Researcher: The target is the nucleotide exchange factor GrpE from Buchnera aphidicola: MNFKKENINTDILKESKMYLKNKNYISILELKKKKLKEKLLDIKKKNQVLLKNFNTKIYKKLELTYKFSLEKIILSILPILDSLEIACKSIQNYPEYKEIYKKLLKNNIFFRDILLKNNIKIIEETNVLFDPLIHQAMFLKKTKHFKKNYVVEIIQKGYILHNRLLRAAMVSVSTN

The starting design is a 64-residue minibinder: NLKEKLIEFVIYMEAIGYLLQKLIRAMKDDDDDSDEAKKTIKMLERLVEEARKVLAKINKELKK

Structure prediction before any mutation:
């Protein structure tokens, strides 16, 4: 009569089977966890690439939009700068406009500094050889002070943005 | 009168210079706020037009 001994062995077998079942189940869960971690990492990498490509595309579009808008604004300012220079010369020698003249000069220097700092070169030099790539001859002048085909005066300043001509300088050229 | 128009022109040109400098900095920093940059461009376009109108009046006075 081995009922106590059989019951003890049956209880040990049940605990052993439950332990193995749980261990196998834990192994399955760990494998699933590992696969989910790999999937998450793959999704993170794909998302990082998508965000980088999207940001690059947006930045490029924004750069083109700003470059075009800035150039249009600068081109619209150039005639105003020309007229400012004429106005300054007209009031330069009148004492009643002395303070206003100083303010206009400061303003002209301020704009000149902005343009130069932003890779805009001003074509304003006299006594240089006429260059049809950057100069437009408006008049011919006879003068002993300049060699033939040299720029005598700047009628309207020219401007270059980086290496691109925005506006040719309008000049008078010596015939002798 | 010509003095008042010249003062008005200086004010517009100072504002234009300030906003142009602000826009150029926004383009260089890459940390641009596209809404702020769009507002700045619109303000610049408006100020340039107002300055052009004042300048036309100044030129008429100078021809007298």
């Amino acid at each position: 009569m081995n009922f106590k001994k059989e019951n003890i062995n049956t209880d040990i077998l049940k605990e052993s089977k439950m332990y193995l079942k749980n261990k196998n189940y834990i192994s399955i869960l760990e494998l699933k966890k590992k696969k989910l971690k790999e999937k998450l990492l793959d999704i993170k990498k794909k998302n990082q690439v998508l965000l980088k490509n999207f940001n690059t595309k947006i930045y490029k579009k924004l750069e083109l939009t700003y470059k075009f808008s800035l150039e249009k604004i600068i081109l619209s300012i150039l005639p105003i700068l020309d007229s400012l220079e004429i106005a300054c010369k007209s009031i330069q020698n009148y004492p009643e406009y002395k303070e206003i003249y100083k303010k206009l000069l400061k303003n002209n220097i301020f704009f000149r500094d902005i343009l130069l700092k932003n890779n805009i070169k001003i074509i304003e030099e006299t006594n240089v050889l006429f260059d049809p790539l950057i100069h437009q001859a408006m008049f011919l002048k006879k003068t002993k002070h300049f060699k033939k085909n040299y720029v005598v005066e700047i009628i309207q300043k020219g401007y270059i943005l980086h290496n691109r001509l925005l506006r040719a300088a309008m000049v008078s050229v010596s015939t002798n | 009168n010509l003095k008042e128009k010249l003062i008005e022109f200086v004010i517009y040109m100072e504002a234009i210079g300030y906003l142009l400098q602000k826009l150029i900095r926004a383009m260089k920093d890459d940390d641009d706020d596209s809404d702020e940059a769009k507002k700045t461009i619109k303000m610049l376009e408006r100020l340039v037009e107002e300055a052009r109108k004042v300048l036309a009046k100044i030129n008429k006075e100078l021809k007298k």

What is the site like?

Modeller: It is mostly helical, running from target Y66 to N118, and mixes hydrophobic side chains with polar and charged ones. The starting design has no reliably predicted position on the target. All structures and binding outcomes here are computed, and none has been checked by experiment.

Researcher: What does I11D do, in the binder's first helix?

Modeller: It is predicted to make no real difference. A hydrophobic side chain becomes acidic, but neither version docks convincingly, so the starting design remains the current lead.

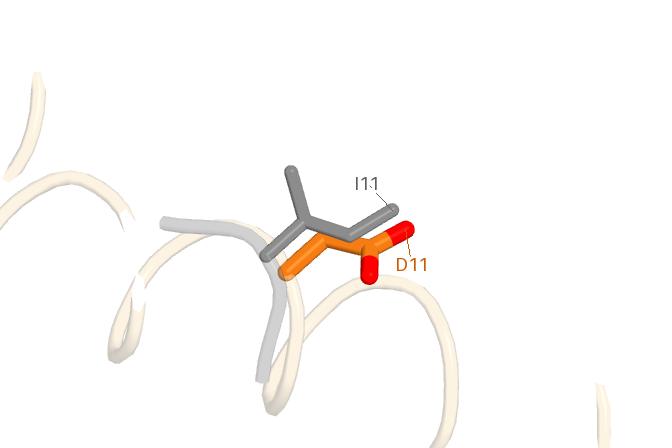
Position 11 in I11D, with no target residue near enough to draw; close-ups show old side chains in gray, new ones in orange and target residues in blue. Each close-up shows one of several predicted models, with close polar atoms joined by dashes; the text goes by what most predictions agree on, which may be fewer bonds.

Researcher: And I7V, in the same helix?

Modeller: The calculation has no preference. Removing one carbon leaves the placement uncertain, and I7 stays.

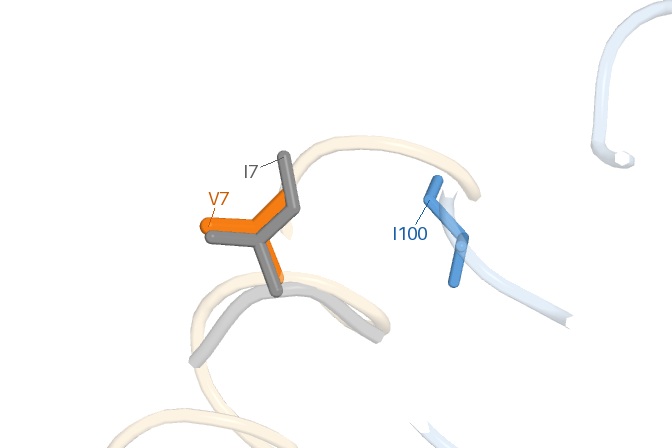
The I7V substitution beside target I100.

Researcher: What about K28Q, toward that helix's end?

Modeller: Predicted binding is about the same. Trading a positive charge for a neutral amide yields no dependable complex, so K28 is retained.

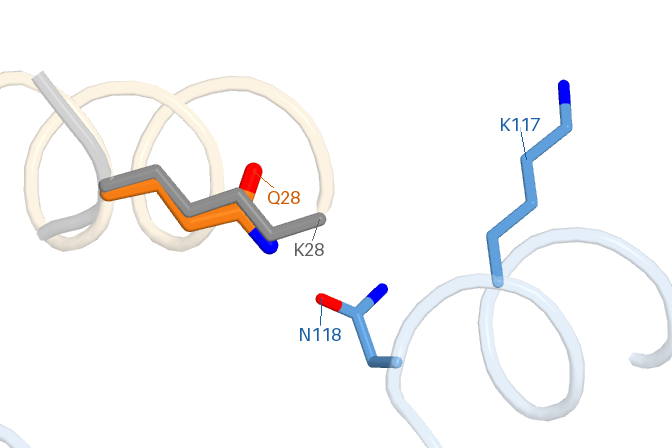
The K28Q substitution with target K117 and N118.

Researcher: How does D33N fare, in the binder's loop?

Modeller: It is predicted to be neutral. The acid becomes an amide, the binder still has no settled position, and the substitution is dropped.

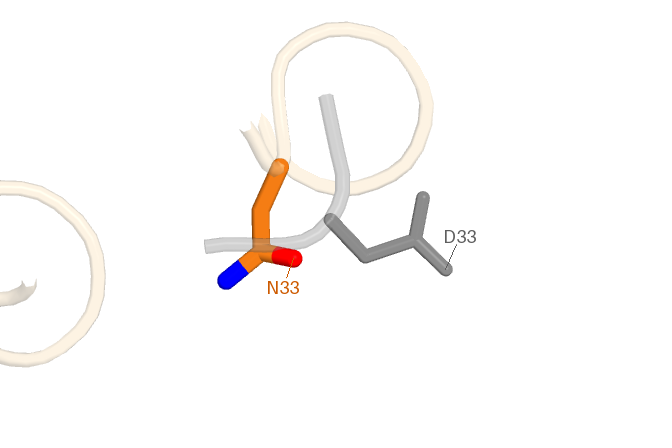
The D33N substitution, with no target residue close enough to show.

Researcher: What happens with F9V, G17A and L62F together?

Modeller: This variant is expected to be a stronger binder and becomes the current lead. A credible complex now appears. In the first helix, binder A17 rests against target F110 and F111, while V9 only grazes target L84 and L104. In the second, binder F62 lies against target S90 and I91. Alanine generally stabilizes helices relative to glycine, and phenylalanine offers a broad nonpolar face, but the credit cannot be divided among the three.

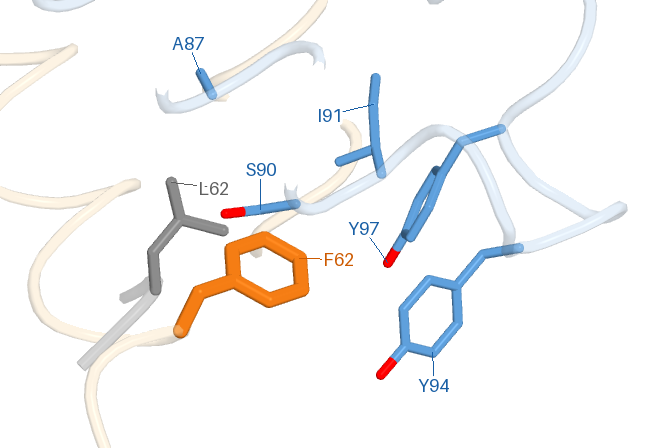
The L62F substitution among target A87, S90, I91, Y94 and Y97.

Researcher: What about K3L, near the binder's N terminus?

Modeller: The calculation disfavors it, so K3 stays. Both side chains lie against target Y97 and I100. Elsewhere, binder V10 gains target I100 and binder M27 gains target K67, but binder L20 loses target F111. The local contacts do not explain the decline.

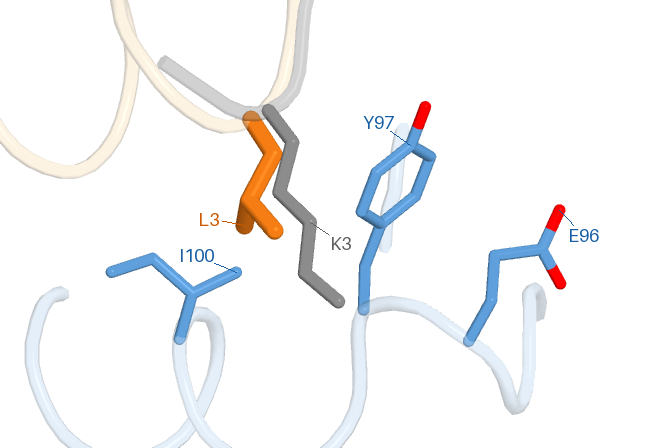
The K3L substitution with target E96, Y97 and I100.

Researcher: And F62Y?

Modeller: It is predicted to weaken binding greatly and is discarded. Binder F62 packs against target S90 and I91, whereas the tyrosine variant cannot be placed with confidence. The only addition is a hydroxyl, which may be too bulky or too costly to bury here.

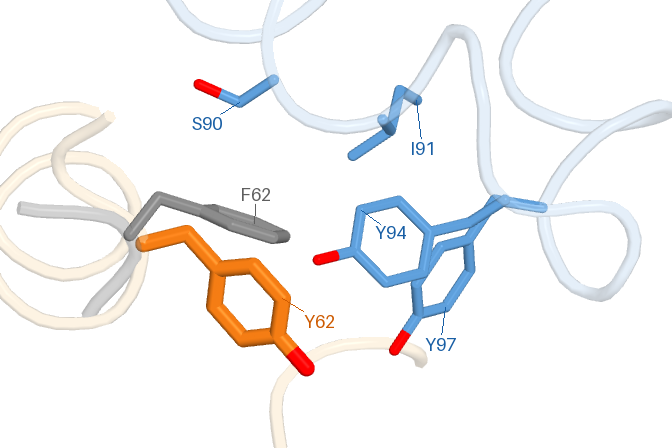
The F62Y variant overlaid on the earlier design's pose, with target S90, I91, Y94 and Y97.

Researcher: How does N59E do, one turn back along that helix?

Modeller: A weaker binder is expected, and N59 is kept. The asparagine hydrogen-bonds to the backbone of target S83 and A87 and touches target I86. Glutamate makes just a hydrogen bond to S83. It is longer and cannot donate to backbone carbonyls, which may explain the loss. Binder L20 and E45 also lose target F111 and I73, respectively.

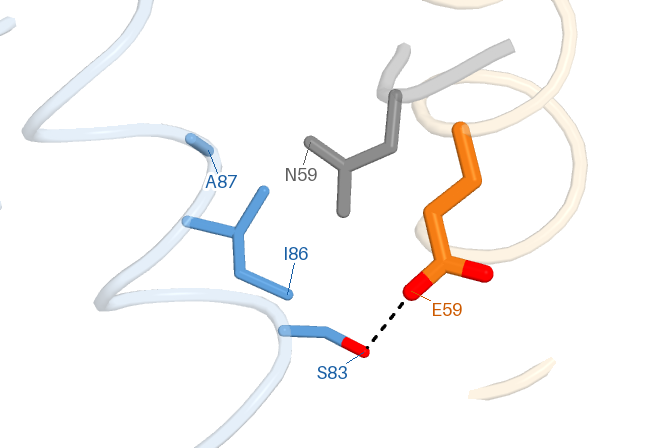
The N59E substitution with target S83, I86 and A87.

Researcher: What does V48M do, in the middle of the second helix?

Modeller: It is favored by the calculation and joins the current lead. Valine touches target S76 and I80; methionine keeps both and reaches target I73 and I77. Its long, flexible side chain probably covers this isoleucine-rich surface better, although binder I16 gives up its contact with I77.

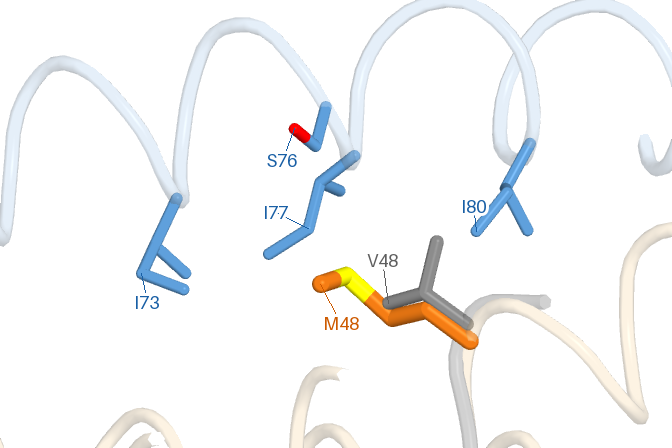
The V48M substitution with target I73, S76, I77 and I80.

Researcher: What about combining V10A, I58M and F62W?

Modeller: That is predicted to be very harmful, and none is kept. In the current lead, binder V10 packs against target K103 and L104, with a backbone hydrogen bond to target N107. Binder I58 brushes target A87, and binder F62 meets target S90, I91 and now Y94. The variant has no trustworthy placement. Shrinking position 10 or enlarging 62 could spoil the fit, but no single substitution can be blamed.

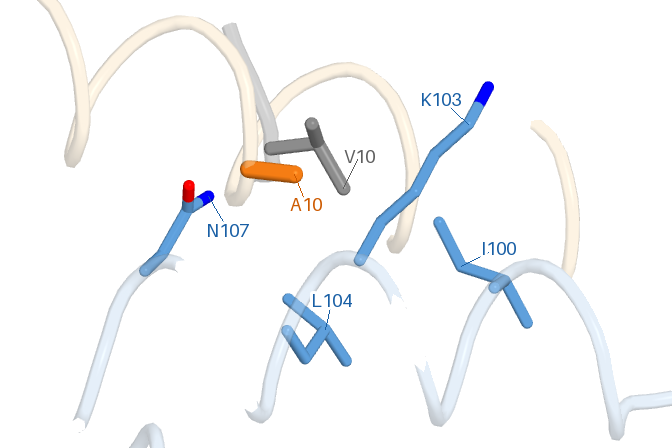
The V10A substitution with target I100, K103, L104 and N107.

Researcher: And N59Q?

Modeller: It is predicted to weaken binding, so asparagine stays. Glutamine only skims target S83 and I86, without either backbone hydrogen bond. Binder L55 also loses target L84, and binder F62 loses target Y94. Since the amide is preserved, side-chain length seems to matter.

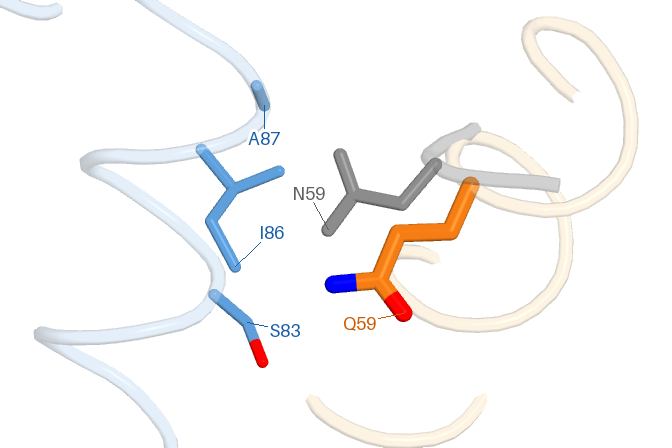
The N59Q substitution with target S83, I86 and A87.

Researcher: What does D32T do in the loop?

Modeller: It is predicted to be harmless, without improving on the current lead, which keeps D32. Aspartate has a glancing contact with target L62, and threonine has no consistent partner. Binder L23 and M27 pick up target I73 and S69, to no apparent benefit.

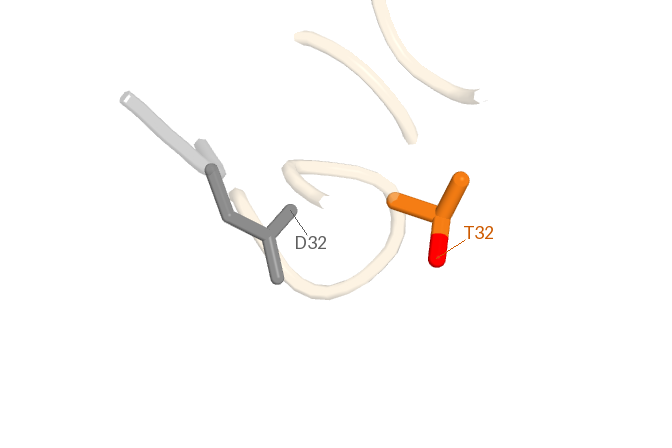
The D32T substitution with the old binder overlaid on the new pose and no target residue near enough to draw.

Researcher: How about M13S, in the first helix?

Modeller: The prediction is for stronger binding, and S13 enters the current lead. Methionine packs against target I80, L84, N107 and F111. Serine keeps L84 and hydrogen-bonds to N107. Further along, binder L20 gains target I74, binder L23 gains target I73, and binder M27 trades target L70 for S69. The small side chain may let the helix settle better while giving N107 a polar partner.

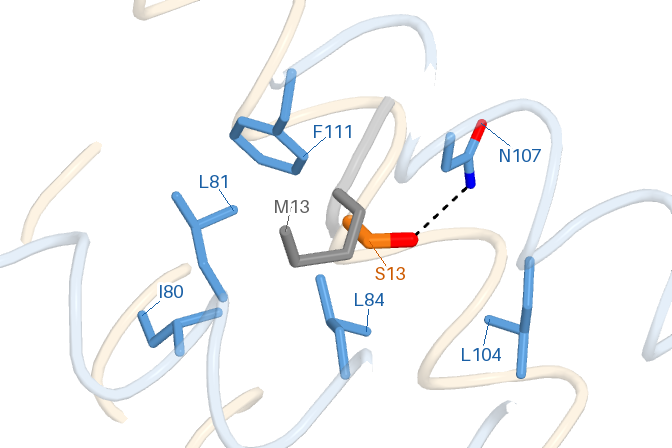
The M13S substitution among target I80, L81, L84, L104, N107 and F111.

Researcher: What happens with N59Y?

Modeller: The calculation disfavors it, and N59 remains. Tyrosine preserves the contact with target I86 but neither backbone hydrogen bond to target S83 and A87. All three longer replacements lose those bonds, suggesting that asparagine's short amide has the reach this spot needs.

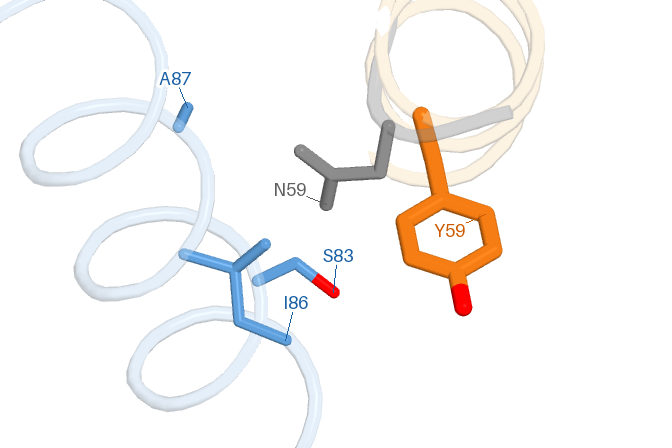
The N59Y substitution with target S83, I86 and A87.

Researcher: And V10H?

Modeller: It is expected to be a weaker binder, so V10 stays. Histidine retains target K103 and the backbone hydrogen bond to target N107, adds another hydrogen bond to N107, and exchanges target L104 for I100. Meanwhile, binder K3 loses I100 and binder S13 loses target L84. The extra bond apparently does not make up for the disturbed nonpolar packing.

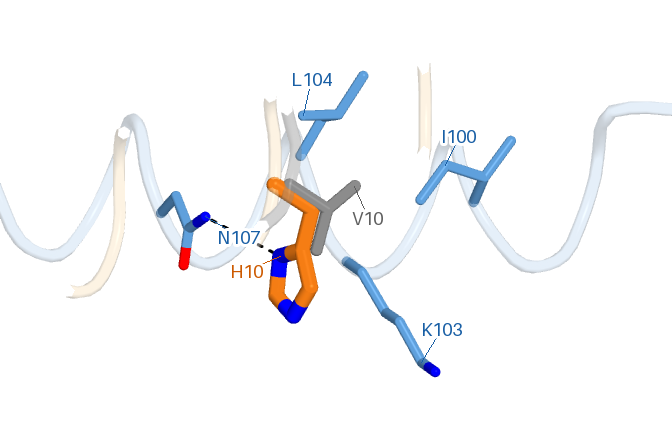
The V10H substitution with target I100, K103, L104 and N107.

Researcher: What about K3R, M43A and A51F together?

Modeller: They are strongly disfavored by the calculation and are not carried forward. Binder R3 keeps lysine's contacts with target Y97 and I100 and adds a hydrogen bond to the backbone of target E96. Position 43 has no lasting contact either way. Binder F51 reaches target I80 and L84, where alanine had no regular partner, and binder M27 regains target L70. However, binder L55 loses L84, and binder N59 loses target I86 and its bond to the target S83 backbone. The new ring may displace the second helix, though this variant cannot isolate that.

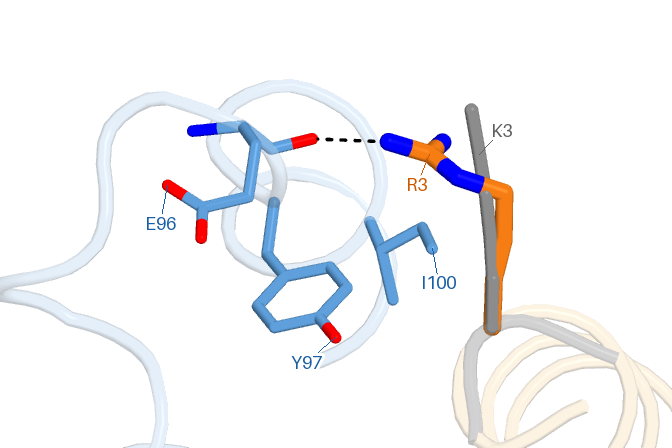
The K3R substitution with target E96, Y97 and I100.

Researcher: How do M27L, L55N and F62K fare as a set?

Modeller: A much weaker binder is expected, so the current lead stands. Binder M27 covers target Y66, S69 and I73, whereas leucine just brushes S69. At binder position 55, asparagine touches and hydrogen-bonds to target S83 but loses leucine's contact with target L84. Binder K62 hydrogen-bonds to target S90, giving up the ring's packing on S90, I91 and Y94. Binder V9 gains target L104, but binder N59 again loses target I86 and the S83 backbone. Lost hydrophobic packing is a plausible cause, with each substitution's share unknown.

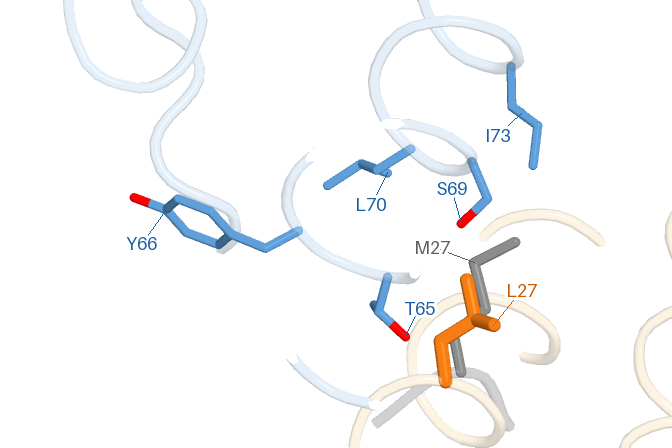
The M27L substitution with target T65, Y66, S69, L70 and I73.

Researcher: And K3R paired with Q21D?

Modeller: The pair is predicted to be helpful, and both enter the current lead. Binder R3 keeps target I100, loses target Y97 and hydrogen-bonds to the backbone of target E96. Binder D21 keeps glutamine's contact with target I114, loses target F110 and forms a salt bridge with target K117. Arginine is a good donor and aspartate complements lysine's charge, so either or both could be responsible.

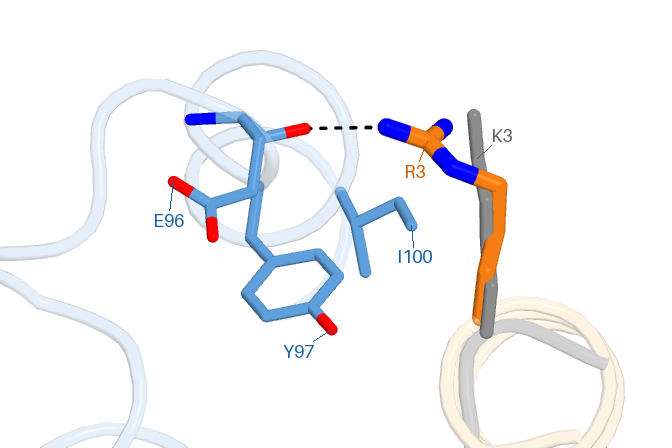
The K3R substitution, made alongside Q21D, with target E96, Y97 and I100.

Researcher: What does A51F do alone?

Modeller: It is predicted to weaken binding sharply, so A51 stays. Alanine scarcely reaches target I80, while phenylalanine packs against it. Yet binder L55 loses target L84, binder N59 loses its bond to the target S83 backbone, and binder D21 loses its salt bridge to target K117. The first two losses also occur in the earlier F51 variant, suggesting that the ring pushes neighboring residues out of place.

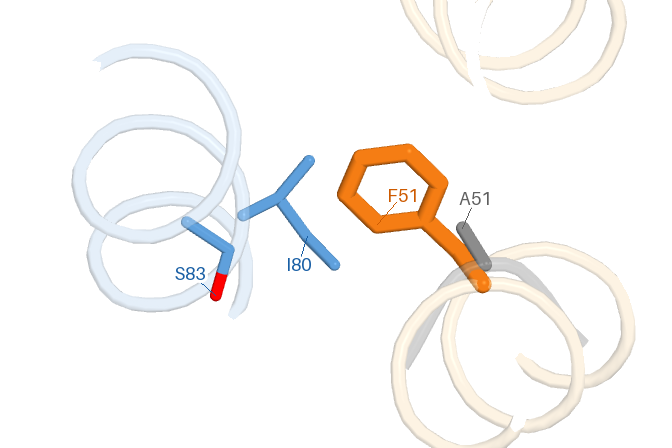
The A51F substitution with target I80 and S83.

Researcher: Which design is best overall?

Modeller: The one carrying K3R, F9V, M13S, G17A, Q21D, V48M and L62F. It has a confidently modelled interface and is expected to be a far stronger binder than the start: NLREKLIEVVIYSEAIAYLLDKLIRAMKDDDDDSDEAKKTIKMLERLMEEARKVLAKINKEFKK

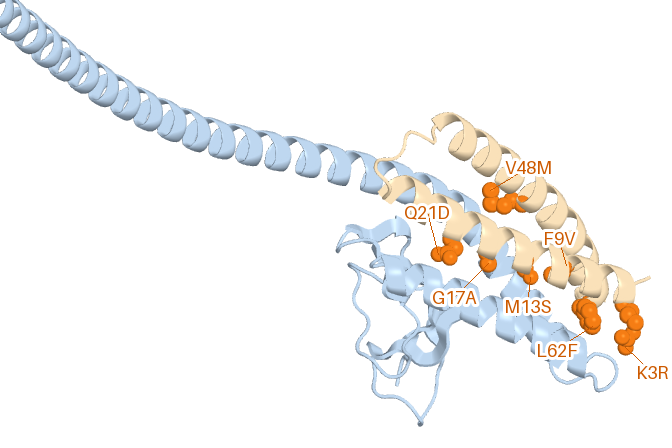
The final complex, with the target pale blue, the binder pale orange and side chains that differ from the start as orange spheres.

Researcher: So what does this target want from a binder?

Modeller: The predictions favor two helices with closely fitted nonpolar surfaces. On the binder's first helix, L6 covers target I91, Y97 and I100; compact V10 meets target K103 and L104; and A17 and L20 share target F111. On the second, flexible M48 spans target I77 and I80, L55 meets target L84, and F62 lies against target S90, I91 and Y94. Not all of these were tested individually.

The favored polar residues have specific partners: small binder S13 with target N107, and short binder N59 with the backbone of target S83 and A87. Binder R3 and D21, supported only as a pair, engage the target's E96 backbone and K117.

The calculations argue against longer side chains at binder position 59, phenylalanine at 51, tyrosine at 62, histidine at 10 and leucine at 3. They tend to favor a new contact only when it leaves the rest of the interface well seated.